Engineer: The target is a DUF6150 family protein from Alteromonadaceae: MRVFQTFNQGEAHYIAYITQDVSQADLCVYITKNQGLAYGENRWFITNNKTQTDKTLFFGSRGSAQLVVCFVNSPALAGWQRNHPLQGKLCRF

The starting antibody Fv, numbered sequentially along each chain, is: VH: EVQLLESGGGLVQPGGSLRLSCAASGFTDSDDPMMWVRQAPGKGLEWVSSIIPIINSIFYADTVKGRFTISRDNSKNTLYLQMNSLRAEDTAVYYCARDEIDEYTIEVYWGQGTLVTVSS VL: QSALTQPASVSGSPGQSITISCTGTSSDVRDLLGVSWYQQHPGKAPKLMIYDVSKRPSGVSNRFSGSKSGNTASLTISGLQAEDEADYYCSSSLTLQSAVFGTGTKVTVL

Here is the predicted structure of the unmutated complex.
Amino acid sequence: MRVFQTFNQGEAHYIAYITQDVSQADLCVYITKNQGLAYGENRWFITNNKTQTDKTLFFGSRGSAQLVVCFVNSPALAGWQRNHPLQGKLCRF
Amino acid sequence: EVQLLESGGGLVQPGGSLRLSCAASGFTDSDDPMMWVRQAPGKGLEWVSSIIPIINSIFYADTVKGRFTISRDNSKNTLYLQMNSLRAEDTAVYYCARDEIDEYTIEVYWGQGTLVTVSS
Amino acid sequence: QSALTQPASVSGSPGQSITISCTGTSSDVRDLLGVSWYQQHPGKAPKLMIYDVSKRPSGVSNRFSGSKSGNTASLTISGLQAEDEADYYCSSSLTLQSAVFGTGTKVTVL
């Protein structure tokens, strides 16, 4: 999934809370610097160039977040940790 | 040539404050994670704090939460660690490090370290 | 409370092979999926020797190799040389937000 990180909550498709605790995460995400490897919901390419992104995210407070994410350092650790309303719908078009 | 250079260490009494600086040069990308790692005399490495610009996020070890503040000034290419309410157990060499491990680059850069001594 | 346990010291003679172990404190083998190894000479900053369990950065001798079995990662130094005398740390970072270092191993070349 190609992600534009916004600092304007009003333009975001999703609001996410970043946790350091894998056990609290809904989704574990691997950040790739290779846009060609950013397929599916678990591998993100994050950019400040909005014109080539699938989704716009705001990283905010837990109380406003629709999704709790933990960023992991290996693709093997990436994945949904529990059933979630956004599972299968996160990068739809 | 890429370099990290820490400064601002010294002798301070318990309860005192210091601000450490890490001057970065030769880097072209400001999105890579940076961190402070400390090493007490004769002891191992201990992670202190990270700043991760690509997700605009900052994290602290539990041992320093509420006392230490990581920050950076992009205009000066400098990472800071503000250390307040210092304790004897904070005595260590403080390293800054830059993690550039990804699909394209396989480097972790370290500064030479700056010594902080907290003693009466 | 360190999450990664290493032997305090390992020694060998020049030309021999030595192995340094790094063991997680739990049975969760995911603790070791991204293990790195650092070499630190006295008074110097750490140097990355191995990343992602077994991969060597450019400029690191092929005498250094890494492996994993179960909840234990290993660094092997073959053809041991005097300059290999240093402290060695494993590191596991399950997340980008923090790092966990091993207890450290002093390597002595006899």

Analyst: Every structure and binding outcome here is computationally predicted rather than measured.

Engineer: What does VL T95D in CDR-L3 do?

Analyst: It underperforms the starting sequence badly in silico. Threonine rests against target C70, whereas the mutant has no reliable binding pose. Burying a charge there is probably costly.

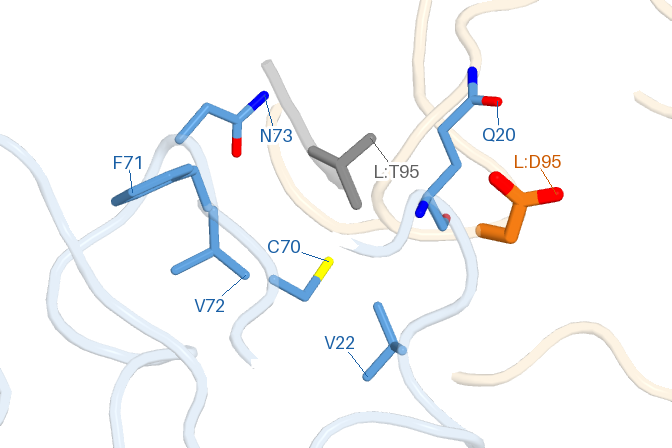
VL T95D overlaid on the parent pose, with the old side chain gray, the new one orange and target residues, including C70, F71 and N73, blue. Only one of the repeated predictions is pictured each time, with dashes for its possible hydrogen bonds; only those that persist from model to model count as bonds in the text.

Engineer: And VH F59Q in CDR-H2?

Analyst: That mutant underperforms. Both side chains contact target Q20, but VH I54 loses target I31, and hydrogen bonds to target Y30 and N73 disappear. The rigid ring may steady the wider interface.

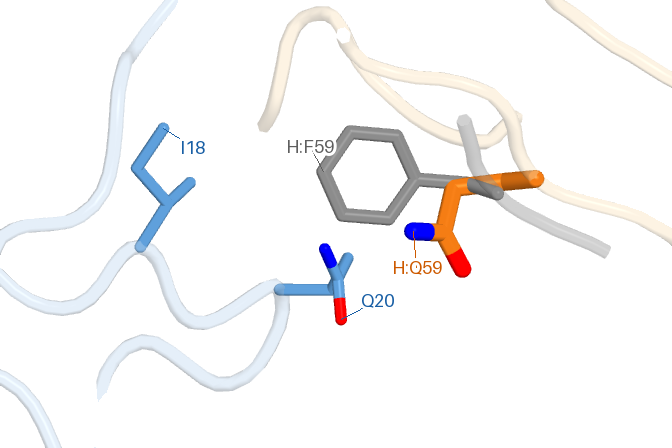
VH F59Q with target I18 and Q20.

Engineer: What about VH I54F, in the same loop?

Analyst: It underperforms by a wide margin. Isoleucine sits against target I31 and I46, with its backbone hydrogen-bonded to target Q5. Phenylalanine yields no dependable pose, suggesting the ring is too bulky for this hydrophobic patch.

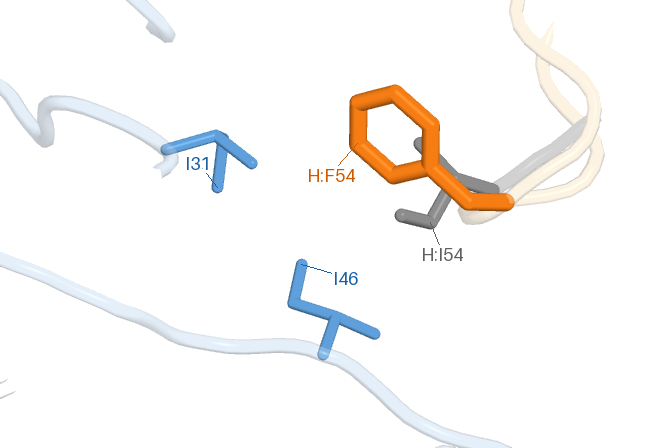
VH I54F with target I31 and I46.

Engineer: Next door, how does VH I55M fare?

Analyst: It heavily underperforms too. Isoleucine nestles among target I18, F59 and F71, while the mutant cannot be placed with confidence. Methionine is also hydrophobic, so the compact, branched shape probably matters.

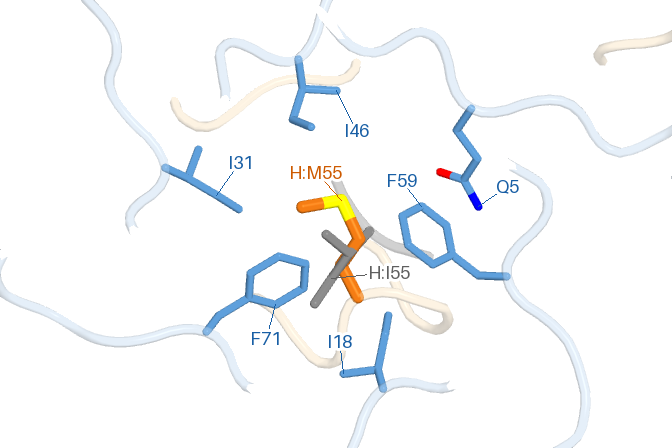
VH I55M with target I18, F59 and F71.

Engineer: What happens with VH S57R, also in CDR-H2?

Analyst: It outperforms in silico and becomes the parent sequence. Serine only grazes target I18; the longer arginine lies against it and hydrogen-bonds to the backbone of target F59. That apparently outweighs losing the VH D102 salt bridge to target K33 and the VH E103 hydrogen bond to target Y30.

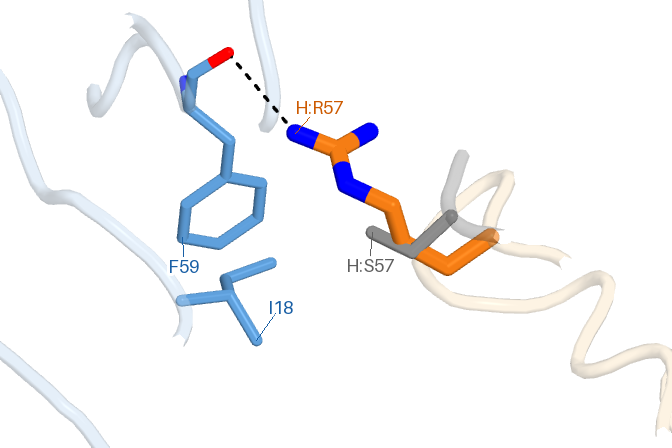
VH S57R with target I18 and F59.

Engineer: And VL L94A in CDR-L3?

Analyst: It greatly underperforms the new parent sequence. Leucine only brushes target F71, V72, N73 and L77 here, yet alanine leaves no trustworthy pose. Such light contacts do not explain so large a drop.

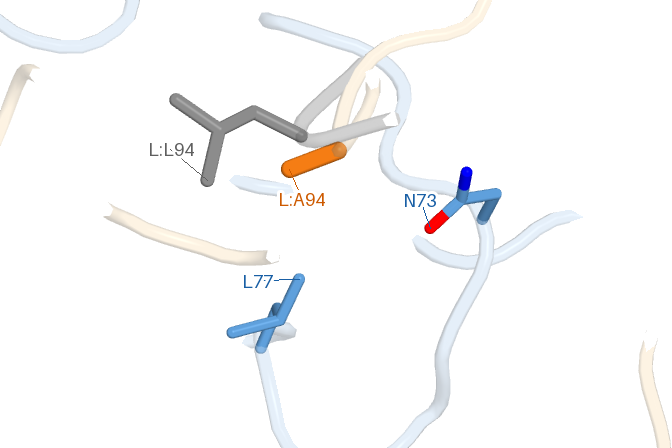
VL L94A with target N73 and L77.

Engineer: How about VL L33P in CDR-L1?

Analyst: Proline underperforms. It keeps leucine's contact with target L77, and VH gains contacts with target F59 and K33, but the VL T95 backbone loses its hydrogen bond to target N73. Proline's constrained backbone may shift the neighboring loop.

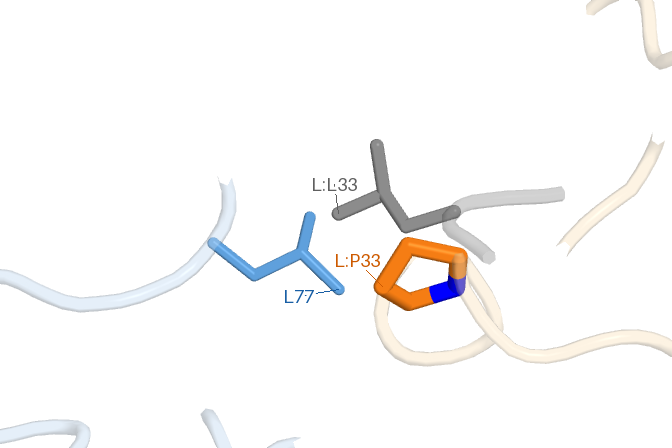
VL L33P with target L77.

Engineer: What comes of VH T105Y in CDR-H3?

Analyst: This mutant outperforms the parent sequence and is carried forward. Neither residue steadily touches the target, so the effect looks indirect, perhaps through loop shape. VH I101 now meets target N73, and the backbones of VH D102 and E103 hydrogen-bond to target Y30. Meanwhile, VL gives up some contacts with target F71, N73 and S74.

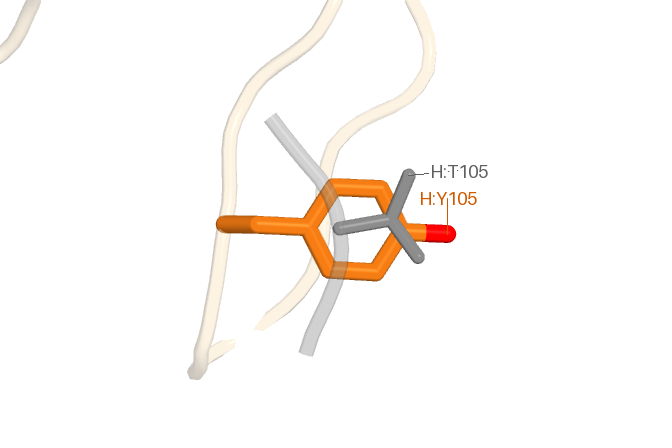
VH T105Y, with the earlier binder overlaid on the mutant's pose.

Engineer: Suppose VH I55Y in CDR-H2 comes with VH E103V in CDR-H3?

Analyst: The pair underperforms severely, with no reliable pose. In the parent sequence, VH I55 occupies its hydrophobic patch, while VH E103 hydrogen-bonds to target Y30 and T32 and lies against target L37 and P75. Tyrosine may crowd the patch, and valine lacks glutamate's reach and polarity, but their effects cannot be separated.

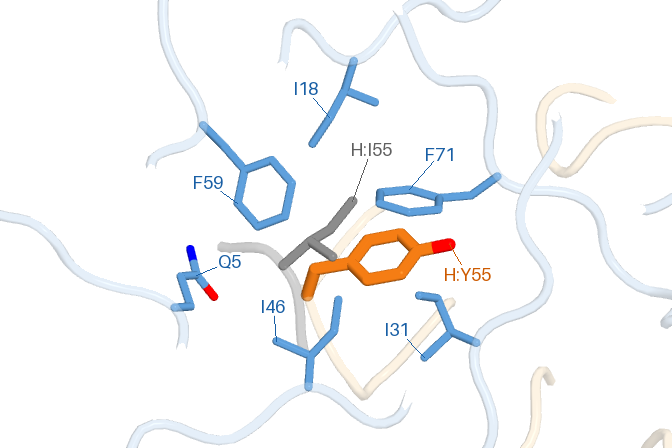
VH I55Y with target I18, F59 and F71.

Engineer: What does VL R30Y do in CDR-L1?

Analyst: It roughly matches the parent sequence and is not kept. Arginine hydrogen-bonds to the backbone of target V22 and touches target S23; tyrosine leans on both. The added packing may offset the lost bond.

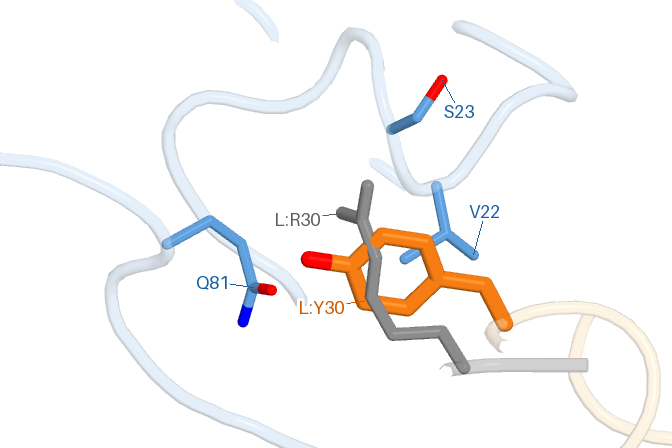
VL R30Y with target V22, S23 and Q81.

Engineer: And VL L96D in CDR-L3?

Analyst: In silico, it underperforms drastically. Leucine pairs backbone to backbone with target F71 and rests on target N73, but the mutant finds no convincing pose. A carboxylate is probably hard to accommodate where the chains approach so closely.

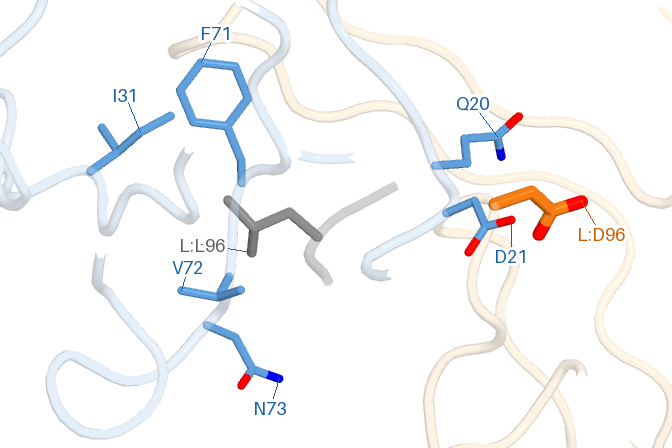
VL L96D overlaid on the parent pose, with target F71, V72 and N73.

Engineer: How about VH D32E in CDR-H1 with VH Y104L in CDR-H3?

Analyst: Together they underperform. Glutamate preserves the salt bridge to target K33, while leucine loses tyrosine's glancing contact with target L37. The CDR-H3 contacts to target Y30 and N73 that arrived with VH T105Y also vanish. The loop may rearrange, though neither mutation can be singled out.

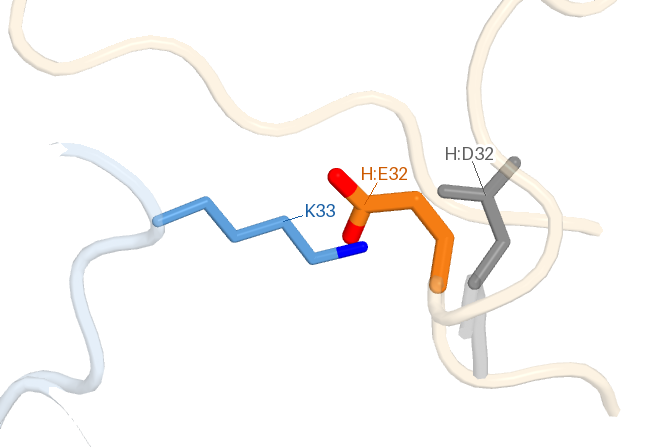
VH D32E with target K33.

Engineer: What about VL S93R in CDR-L3?

Analyst: It performs about level with the parent sequence, so serine stays. Both residues hydrogen-bond to target N73 through their backbone, which may explain the tolerance. Nearby, VL L94 gains contact with target V72, and VL Q97 trades a hydrogen bond to target Q20 for one to target T19.

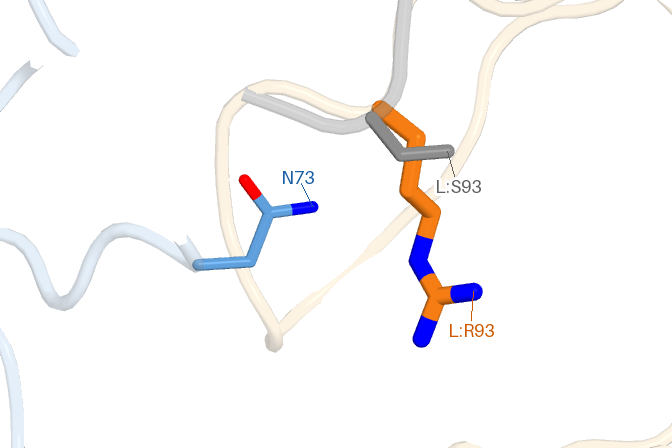
VL S93R with target N73.

Engineer: And VL D52H in CDR-L2 combined with VL L94A in CDR-L3?

Analyst: The combination outperforms in silico, and both mutations enter the parent sequence. Aspartate merely skims target S74, whereas histidine sits against target N73 and S74 and hydrogen-bonds to the former. Alanine gives up the contacts leucine by now makes with target V22 and L77, but keeps the backbone bond to target N73. VH I106 also reaches target N73 and VL L33 reaches target V22, though VL R30 nears the like-charged target R82.

Since VL L94A alone greatly underperforms in an earlier parent, histidine may be compensating. However, the background differs, and no mutant isolates VL D52H.

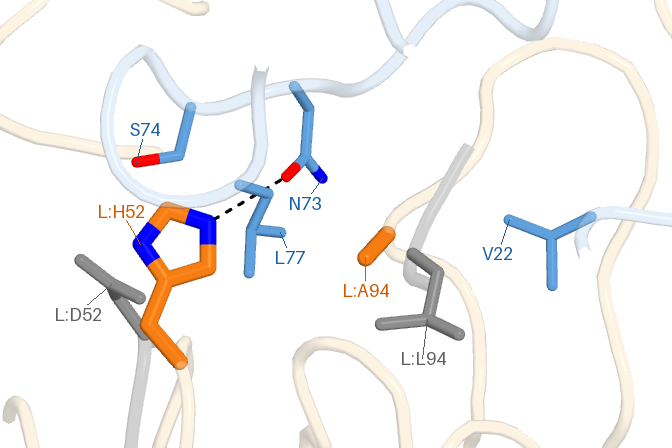
VL D52H and L94A with target V22, N73, S74 and L77.

Engineer: What happens with VH R57S, restoring the original CDR-H2 residue?

Analyst: The reversion outperforms the parent sequence and is kept. Arginine's contacts with target I18 and F59 give way to a faint touch on target I18, and VL Q97 loses a hydrogen bond to target Q20. In return, VH I55 meets target I46, VH N56 hydrogen-bonds to target Q5, and the backbone of framework VH Y60 bonds to target Q20. The preference seems to depend on context: arginine offers reach in the earlier background, while serine may let this one settle closer.

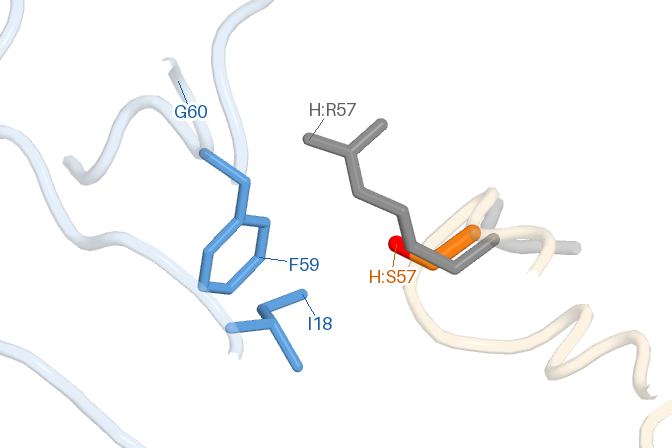
VH R57S with target I18, F59 and G60.

Engineer: How does VH I106N in CDR-H3 fare?

Analyst: It underperforms sharply. Isoleucine presses against target N73, while asparagine makes no lasting target contact. CDR-H3 gains contacts with target T32 and K33, including a salt bridge, but VH D29, I55 and Y60 lose contacts with target K33, I46 and Q20, respectively. The nonpolar side chain may help seat the whole VH domain.

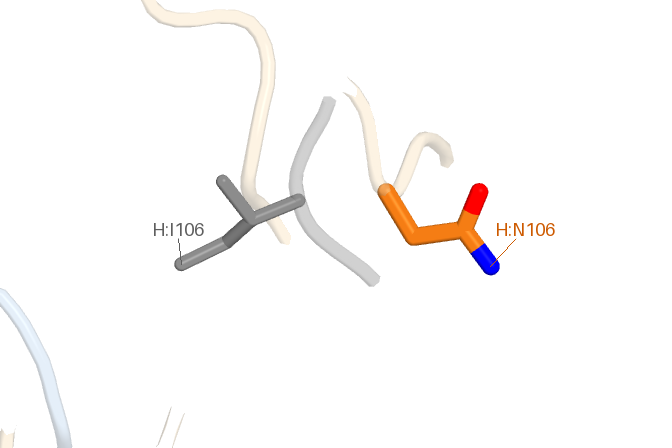
VH I106N, with the earlier binder overlaid on the mutant's pose.

Engineer: Which sequence comes out best overall?

Analyst: The one carrying VH T105Y, VL D52H and VL L94A, with VH S57 restored. It far outperforms the start in silico and has a confidently predicted interface: VH: EVQLLESGGGLVQPGGSLRLSCAASGFTDSDDPMMWVRQAPGKGLEWVSSIIPIINSIFYADTVKGRFTISRDNSKNTLYLQMNSLRAEDTAVYYCARDEIDEYYIEVYWGQGTLVTVSS VL: QSALTQPASVSGSPGQSITISCTGTSSDVRDLLGVSWYQQHPGKAPKLMIYHVSKRPSGVSNRFSGSKSGNTASLTISGLQAEDEADYYCSSSATLQSAVFGTGTKVTVL

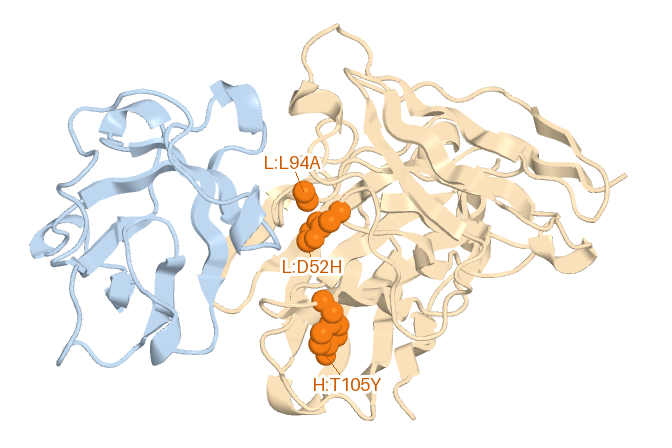
The final complex, with the target pale blue, the binder pale orange and side chains that differ from the start as orange spheres.

Engineer: So what does this target want from a binder?

Analyst: The predictions favor isoleucines at VH 54 and 55 against the hydrophobic patch of target I31, I46, F59 and F71, with aromatic VH F59 beside target I18 and Q20. They favor a CDR-L3 backbone bonded to target F71 and N73, with uncharged VL T95 and L96 and with VL Q97 reaching target T19. Target N73 is further enclosed by VL H52 and nonpolar VH I101 and I106.

In the best model, acidic VH D29 and D32 pair with target K33, and VH E103 hydrogen-bonds to target Y30 and T32, apparently with indirect support from VH Y105. VL 30 and 93 tolerate the replacements tried, while VH 57 and VL 94 need judging in their sequence context.

The predictions disfavor aspartate at VL 95 or 96, phenylalanine at VH 54, methionine at VH 55, polar amides at VH 59 or 106, and proline at VL 33, as well as the VH pairs I55Y with E103V and D32E with Y104L.